# Designing a minibinder for a Leptospira DUF4279 protein

The target is a DUF4279 domain-containing protein from Leptospira.

Target sequence: MCYYITATIPNHINLIKTSEILENHNLRFEEIINPSILNQTSNLYFYFRPTTGICDCETILGSKINSHQSTISKLEKKGWSKTKINRWLSEKVRYELKQKSNSEVLKKSNLLETEFWHQLILEFFSMNLCNEFGLLIHWYEGPLEEEFKLKSILKINSNHLPNSFFEEMENDILYLFQK

Starting binder: NIPVYTIKINHKGKEFRLSGFKKDGRYLVQFLPLSDVESITPKEYAEITRRAKRALKRKIAAQ

Here is the predicted structure of the unmutated complex.
């Protein structure tokens, strides 16, 4: 059970060139066939995981402390005791606070990570591969085919992003960056 | 130069055509006409895609 950074690109994109760009950034095109997401996006996009680690919980995009309430509800539904849930939450919050305890190191790391995603999206646009690139953060409890509902789908102007945009991204919102 | 294959999948009396290739140990497929993607349900997309990846794997192994 972890947060995963996932992405969408138009279904007509040149996949060979897409794969080459991702590889140059130590990412990959790991397609996720999730019927719930396909339905909510009308089959118009490939949905995939670009990152290669075990999970994305230790990244700026994946470390959304305020999103734990949805996870708590799911754990209760799975029969976890309040004691077990509270222990898990305490360890998770302690871990996330520990990662943010050095504010200067954290600010530098956050800037590099946010610049990475912004520059990757702009690279796709500058090469005329696509006019849209989506980012979606979700807590997957099981397989990547699990059903979940998007809170919304937002169109974002990629040329006018505030410095804090990526740090302030919410889970379960599909951010469709526009060229 | 990565070899690209055409994969044909029959589903509910219609022939679907996909392009496919192998890269980094993954089998990737893409519907050739975009209108085919728009005309099917998400479950049909998932089924046809899984079948196409299997057929692509077999076609490459036969080379």
């Amino acid at each position: 059970m972890c947060y995963y950074i996932t992405a969408t690109i138009p279904n007509h994109i040149n996949l060979i060139k897409t794969s080459e760009i991702l590889e140059n950034h130590n990412l990959r095109f790991e397609e996720i066939i999730n019927p719930s997401i396909l339905n909510q996006t009308s089959n118009l996009y490939f949905y995939f995981r670009p990152t290669t680690g075990i999970c994305d919980c230790e990244t700026i995009l994946g470390s959304k402390i305020n999103s734990h309430q949805s996870t708590i509800s799911k754990l209760e539904k799975k029969g976890w005791s309040k004691t077990k849930i509270n222990r898990w939450l305490s360890e998770k919050v302690r871990y996330e606070l520990k990662q943010k305890s050095n504010s200067e190191v954290l600010k530098k790391s956050n800037l590099l990570e946010t610049e990475f995603w912004h520059q990757l999206i702009l690279e796709f646009f500058s090469m005329n591969l696509c006019n849209e690139f989506g980012l979606l953060i979700h807590w997957y409890e099981g397989p990547l085919e699990e059903e979940f509902k998007l809170k919304s789908i937002l169109k974002i102007n990629s040329n006018h992003l505030p410095n804090s945009f990526f740090e302030e991204m919410e889970n379960d919102i599909l951010y469709l960056f526009q060229k | 130069n990565i070899p690209v294959y055409t994969i044909k999948i029959n589903h509910k009396g219609k022939e679907f055509r996909l392009s496919g290739f192998k890269k980094d140990g993954r089998y990737l497929v893409q519907f050739l006409p975009l209108s085919d993607v728009e005309s099917i349900t998400p479950k049909e997309y998932a089924e046809i895609t899984r079948r196409a990846k299997r057929a692509l794997k077999r076609k490459i192994a036969a080379q």

All structures and binding outcomes here are computed predictions, untested by experiment.

## Design 1

Binder Lys23, on the second strand, lies against target Ser19 and forms a salt bridge with target Glu23. Is Lys23 to Phe expected to increase affinity?

Prediction: Yes, an increase is expected. The ring rests on target Ser19, Glu20 and Glu23, and covering this helix probably outweighs an exposed salt bridge. This design becomes the baseline, the best so far, on which further edits are made.

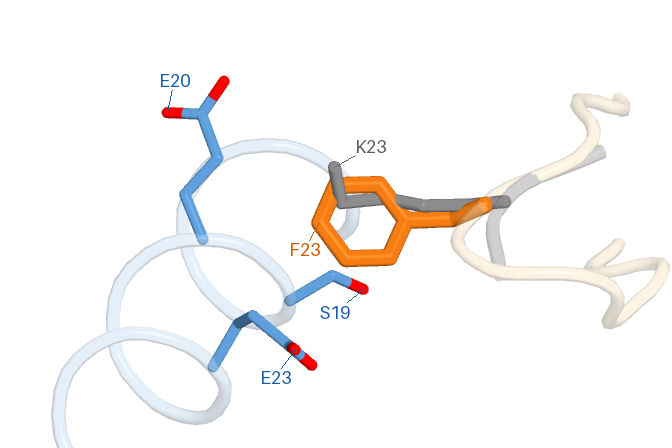
Binder Lys23 to Phe, with the old side chain gray, the new one orange, and target Ser19, Glu20 and Glu23 blue. Here and below, any dashes link polar atoms that lie close in one sampled model; only those that persist from model to model count as bonds in the text.

## Design 2

Binder Phe23 covers target Ser19, Glu20 and Glu23. Is binding predicted to be better with Phe23 to Ser?

Prediction: No, worse. Serine hydrogen-bonds to target Glu23 but seems too small to replace the ring's packing. Nearby, binder Asp24 gains a salt bridge with target Arg28, while binder Arg26 loses its hydrogen bond to target Phe29. Phe23 stays.

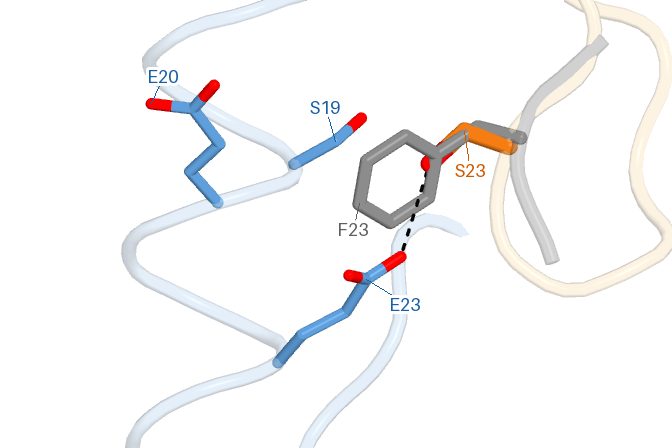
Binder Phe23 to Ser, beside target Ser19, Glu20 and Glu23.

## Design 3

Binder Leu28, on the third strand, sits against target Phe29. Does Leu28 to Phe strengthen or weaken the modelled complex?

Prediction: It weakens it greatly. The ring meets the same residue, so the contacts offer no explanation, though it may be too bulky here. Leu28 stays.

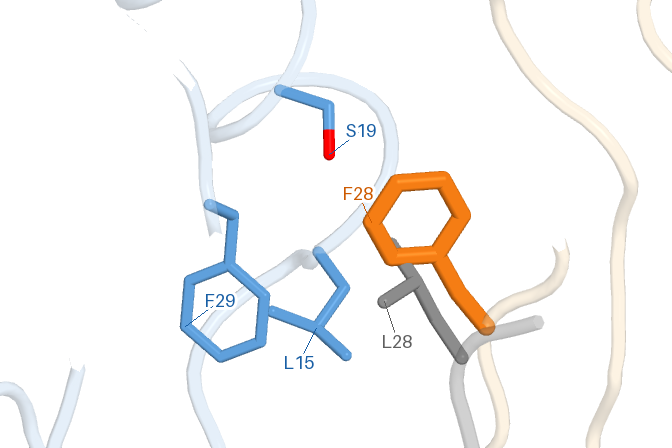
Binder Leu28 to Phe, with target Leu15, Ser19 and Phe29.

## Design 4

Binder Ile2, in a loop, only grazes target Ile16. Is Ile2 to Leu expected to increase affinity?

Prediction: No; little change is expected. Leucine makes fuller contact with target Ile16, but that contact appears to matter little. The baseline stands.

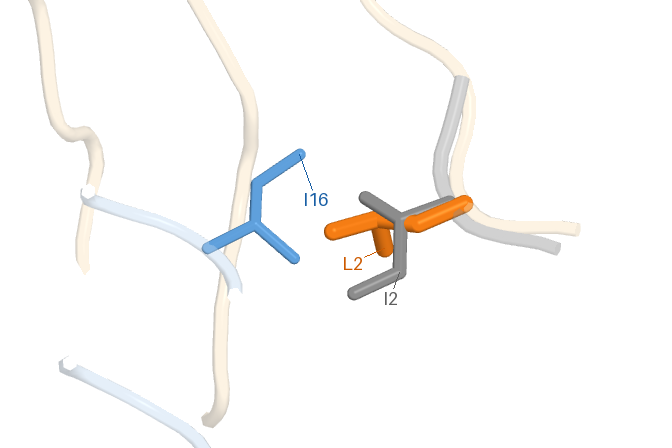
Binder Ile2 to Leu, near target Ile16.

## Design 5

Binder Arg26, on the third strand, touches the similarly charged target Arg28 and hydrogen-bonds to the backbone of target Phe29. Is binding predicted to improve with Arg26 to Tyr?

Prediction: No, it is about the same. Tyrosine lies against target Arg28 and Glu30, while binder Glu38 loses contact with target Leu44. Relief of charge repulsion may offset the lost hydrogen bond. Arg26 stays.

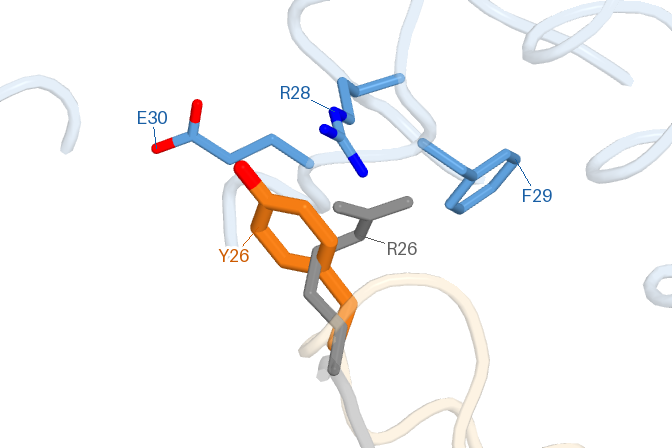
Binder Arg26 to Tyr, with target Arg28, Phe29 and Glu30.

## Design 6

Binder Val29, on the third strand, brushes target Leu15 and Phe46. Binder Lys53, on the second helix, forms a salt bridge with target Glu31. Do Val29 to Tyr and Lys53 to Asp strengthen or weaken the modelled complex?

Prediction: They weaken it greatly. Tyr29 still hardly reaches the target and Asp53 has no lasting contact, although binder Tyr45 gains packing against target Glu31. Reversing a charge near that glutamate could hurt, as could the larger ring; their effects cannot be separated. Neither is kept.

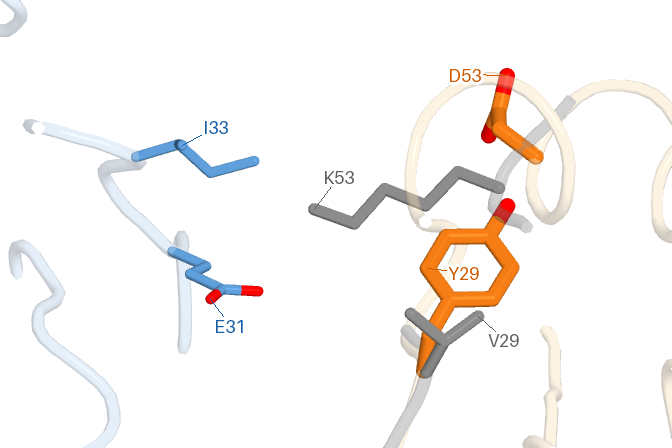
Binder Val29 to Tyr and Lys53 to Asp, with target Glu31 and Ile33.

## Design 7

Binder Asp24, in a loop, lies near target Glu23, also negative. Binder Gln30, on the third strand, hydrogen-bonds to the target backbone at Asn11 and Ile13 and touches target Leu15 and Phe46. Are Asp24 to Leu and Gln30 to Tyr expected to increase affinity?

Prediction: No; a large decrease is expected. The binder can no longer be placed reliably on the target. Losing glutamine's hydrogen bonds is a plausible cause, but Leu24 may contribute. Both edits are dropped.

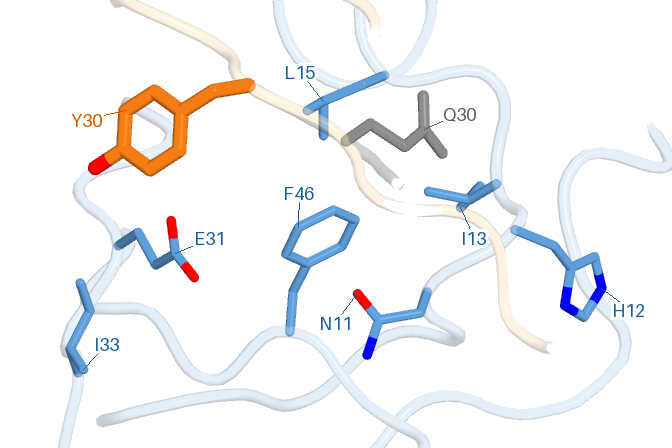
Binder Gln30 to Tyr, overlaid on the baseline pose, with target Asn11, Ile13, Leu15 and Phe46.

## Design 8

Binder Gln30 bonds to the target backbone, while binder Pro42, on the second helix, nestles against target Pro35, Leu38 and Asn39. Is binding predicted to be better with Gln30 to Val and Pro42 to His?

Prediction: No, far worse. No dependable binding arrangement emerges. Valine's side chain cannot hydrogen-bond and histidine may crowd the target helix, so either could be responsible. The baseline stands.

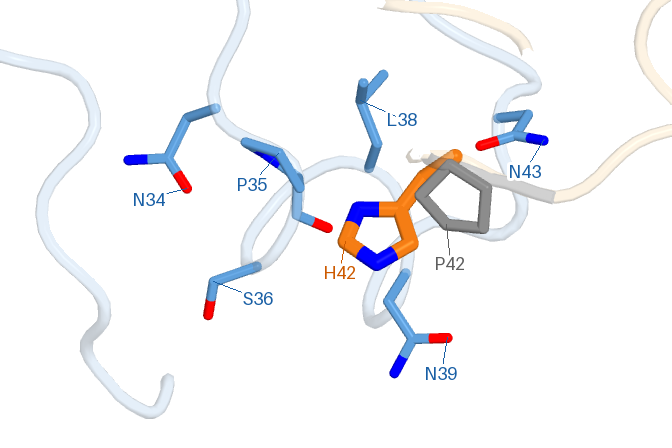
Binder Pro42 to His, overlaid on the baseline pose, with target Pro35, Leu38, Asn39 and Asn43.

## Design 9

Binder Arg26 touches target Arg28 and bonds to the backbone of target Phe29. Does Arg26 to Lys strengthen or weaken the modelled complex?

Prediction: It weakens it. Lysine forms a salt bridge with target Glu30 but loses the backbone bond. Unlike tyrosine, it also gives up packing against target Arg28 while remaining positive beside it, which may explain the difference. Arg26 stays.

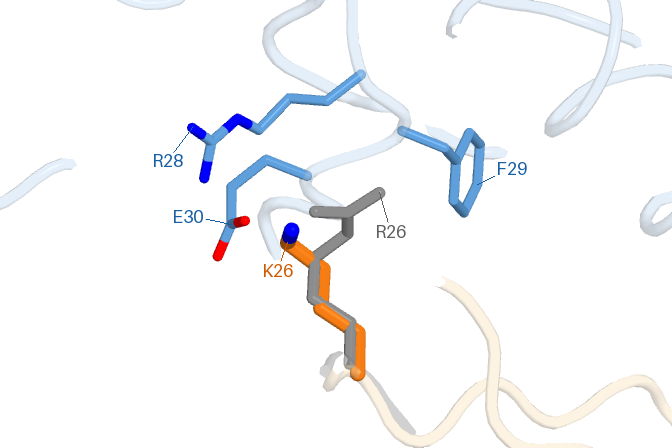
Binder Arg26 to Lys, with target Arg28, Phe29 and Glu30.

## Design 10

Binder Ala46, on the second helix, just reaches target Ile33. Is Ala46 to Tyr expected to increase affinity?

Prediction: No; a decrease is expected. Tyrosine makes fuller contact with target Ile33, so contacts alone do not explain the loss. Space may be limited here. Ala46 stays.

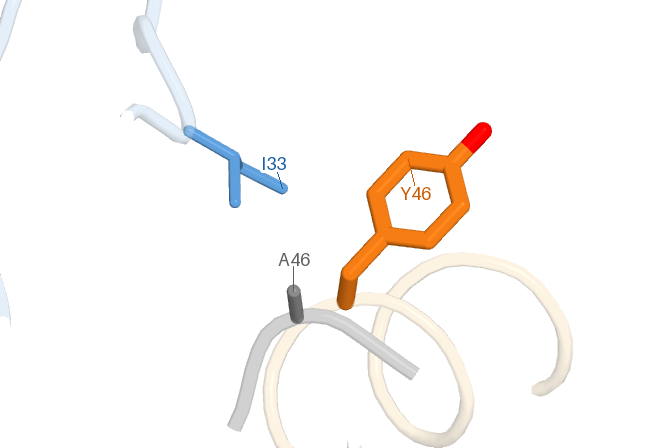
Binder Ala46 to Tyr, beside target Ile33.

## Design 11

Binder Leu34, on the first helix, rests against target Asn11. Is binding predicted to be better with Leu34 to Ala?

Prediction: Yes, better. Alanine touches both Asn11 and His12 of the target, perhaps because its small size lets the helix approach this polar loop. The baseline now carries Phe23 and Ala34.

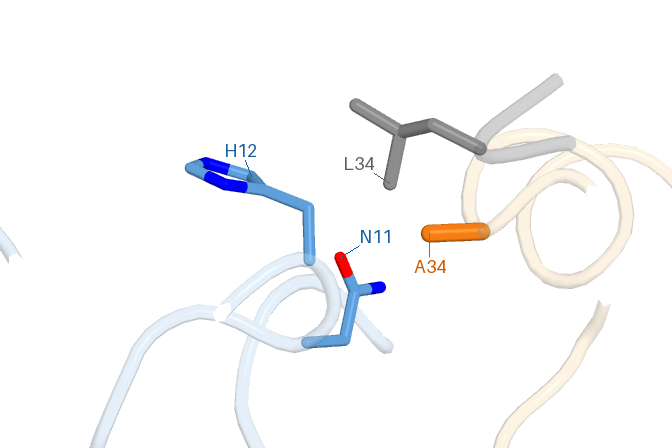
Binder Leu34 to Ala, with target Asn11 and His12.

## Design 12

Binder Gln30 bridges the backbone of target Asn11 and Ile13. Does Gln30 to Ser strengthen or weaken the modelled complex?

Prediction: It weakens it greatly. This edit alone leaves the binder's placement uncertain. Serine is polar but probably too short to reproduce glutamine's hydrogen bonds and packing. Gln30 stays.

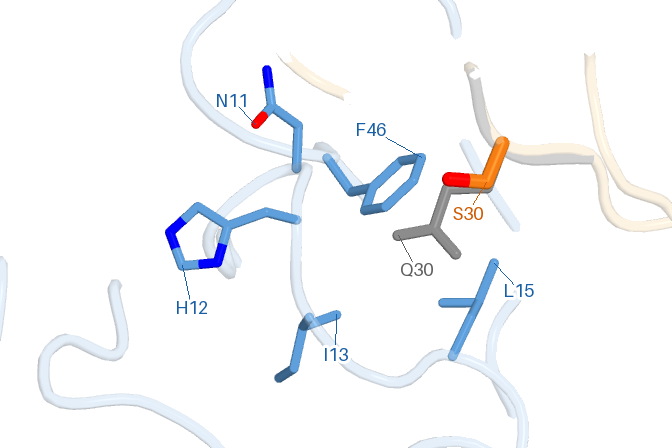
Binder Gln30 to Ser, overlaid on the baseline pose, with target Asn11, Ile13, Leu15 and Phe46.

## Design 13

Binder Leu32, in a loop, has no consistent target contact. Binder Val37, on the first helix, touches target Asn43 and bonds to it through its own backbone. Are Leu32 to Met and Val37 to Leu expected to increase affinity?

Prediction: No; little change is expected. Met32 remains unengaged, and Leu37 keeps the backbone bond while shifting its packing to target Asn11, possibly an even trade. Binder Tyr45 also gains contact with target Ile33. The baseline stands.

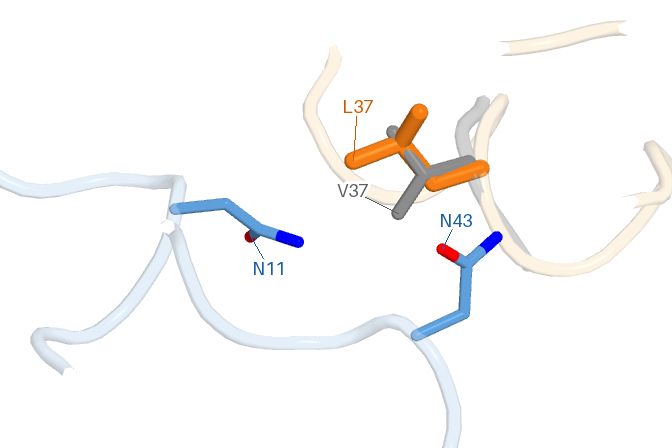
Binder Val37 to Leu, with target Asn11 and Asn43.

## Design 14

Binder Val37 contacts target Asn43. Binder Tyr45, on the second helix, hydrogen-bonds to target Glu31 and touches target Leu38. Is binding predicted to improve with Val37 to Leu and Tyr45 to Arg?

Prediction: Yes, it improves. Leu37 keeps its backbone bond and touches target Asn11, Asn43 and Leu44. Arg45 still meets target Leu38, forms a salt bridge with target Glu31, and hydrogen-bonds to target Asn43 and the backbone of target Asn43 and Tyr45.

Binder Pro42, Lys43 and Ala46 gain contacts with target Asn43, Pro35 and Ile33 respectively, while binder Lys53 loses its salt bridge. The richer polar network and added packing plausibly help, though neither edit is tested alone. Both join the baseline.

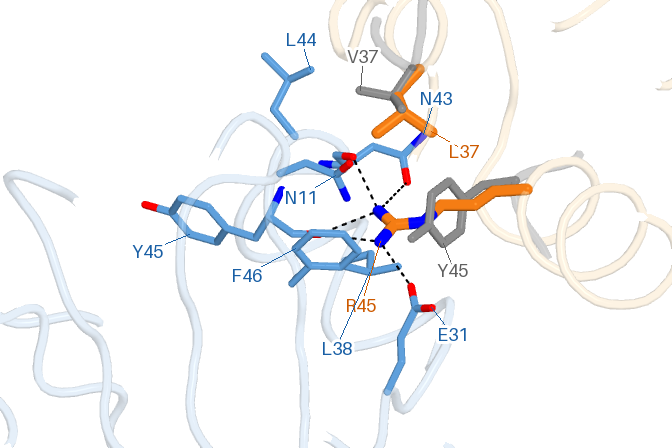
Binder Tyr45 to Arg and Val37 to Leu, with target Asn11, Glu31, Leu38, Asn43, Leu44 and Tyr45.

## Design 15

Binder Pro42 now touches target Pro35, Leu38, Asn39 and Asn43. Does Pro42 to Val strengthen or weaken the modelled complex?

Prediction: It does neither. Valine keeps all these contacts except Asn39, although binder Lys43 and Arg45 lose their packing against target Pro35 and Leu38 respectively. A compact nonpolar side chain seems sufficient. Pro42 stays.

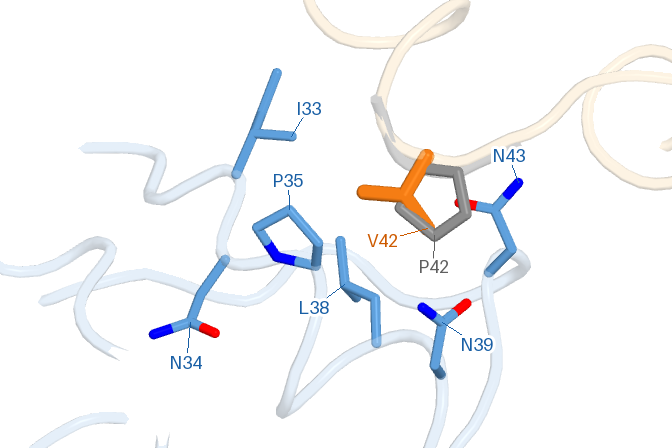
Binder Pro42 to Val, with target Pro35, Leu38, Asn39 and Asn43.

## Design 16

Binder Lys53 now only skims target Glu31. Is Lys53 to His expected to increase affinity?

Prediction: No; little change is expected. Histidine makes no lasting target contact, and binder Leu28 gains one with target Leu15. Position 53 probably matters little once binder Arg45 pairs with the glutamate. The baseline stands.

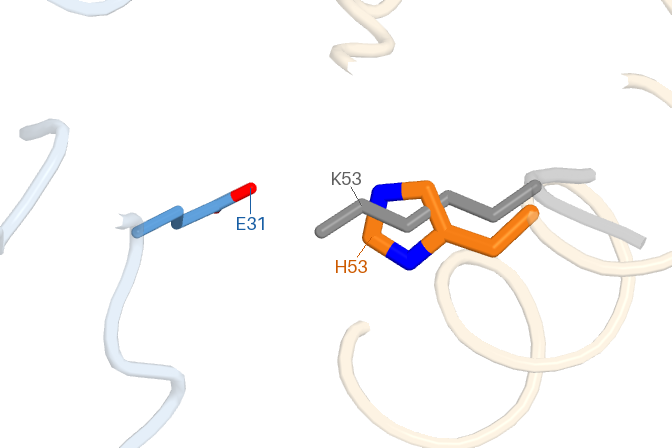
Binder Lys53 to His, near target Glu31.

## Design 17

Binder Leu37 sits among target Asn11, Asn43 and Leu44. Is binding predicted to be better with Leu37 to Arg?

Prediction: No, far worse. Arginine keeps the backbone bond, hydrogen-bonds to target Asn11 and reaches target Phe46, but loses packing against target Asn43 and Leu44. A long, charged side chain may suit this partly nonpolar site poorly. Leu37 stays.

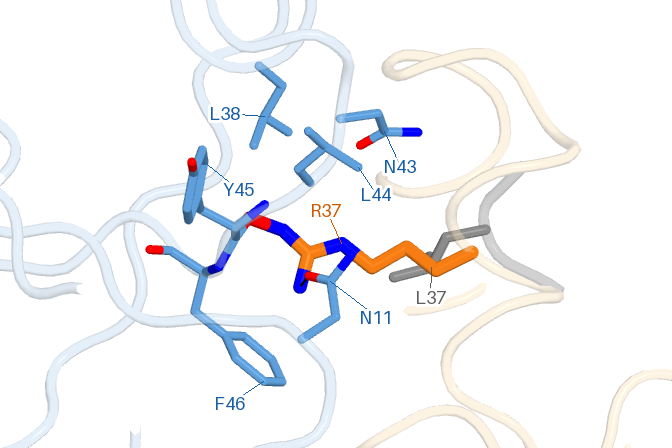
Binder Leu37 to Arg, with target Asn11, Asn43, Leu44 and Phe46.

## What the predictions favor

Design 14 is the overall best and is predicted to bind far better than the start. It carries Lys23 to Phe, Leu34 to Ala, Val37 to Leu and Tyr45 to Arg.

Final binder: NIPVYTIKINHKGKEFRLSGFKFDGRYLVQFLPASDLESITPKERAEITRRAKRALKRKIAAQ

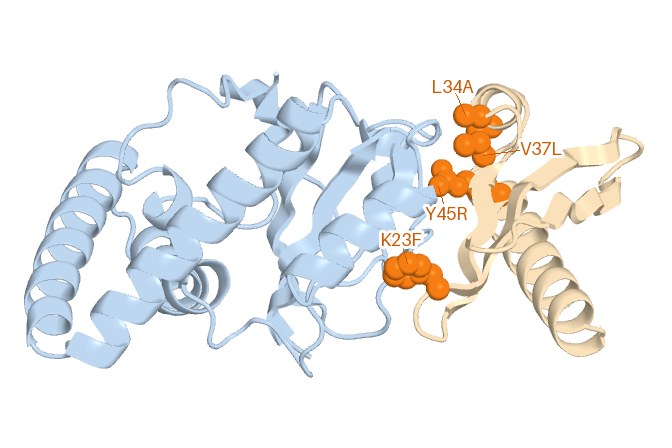
The final complex, with the target pale blue, the binder pale orange, and side chains that differ from the start as orange spheres.

The predictions favor keeping binder Gln30, which bonds to the target backbone at Asn11 and Ile13; every design lacking it loses a reliable pose. They also favor an aromatic ring at binder position 23 against the target helix, leucine at 28, and small side chains at 34 and 46. Binder Leu37 and Arg45 are favored together, supplying packing and polar bonds around target Asn43 and Glu31. Binder position 42 accepts proline or valine, and 26 accepts arginine or tyrosine.

On the binder, the predictions argue against large rings at 28 and 46, serine at 23, lysine at 26, arginine at 37, and Tyr29 combined with Asp53. A new hydrogen bond or salt bridge does not by itself ensure better predicted binding, especially when it costs existing packing.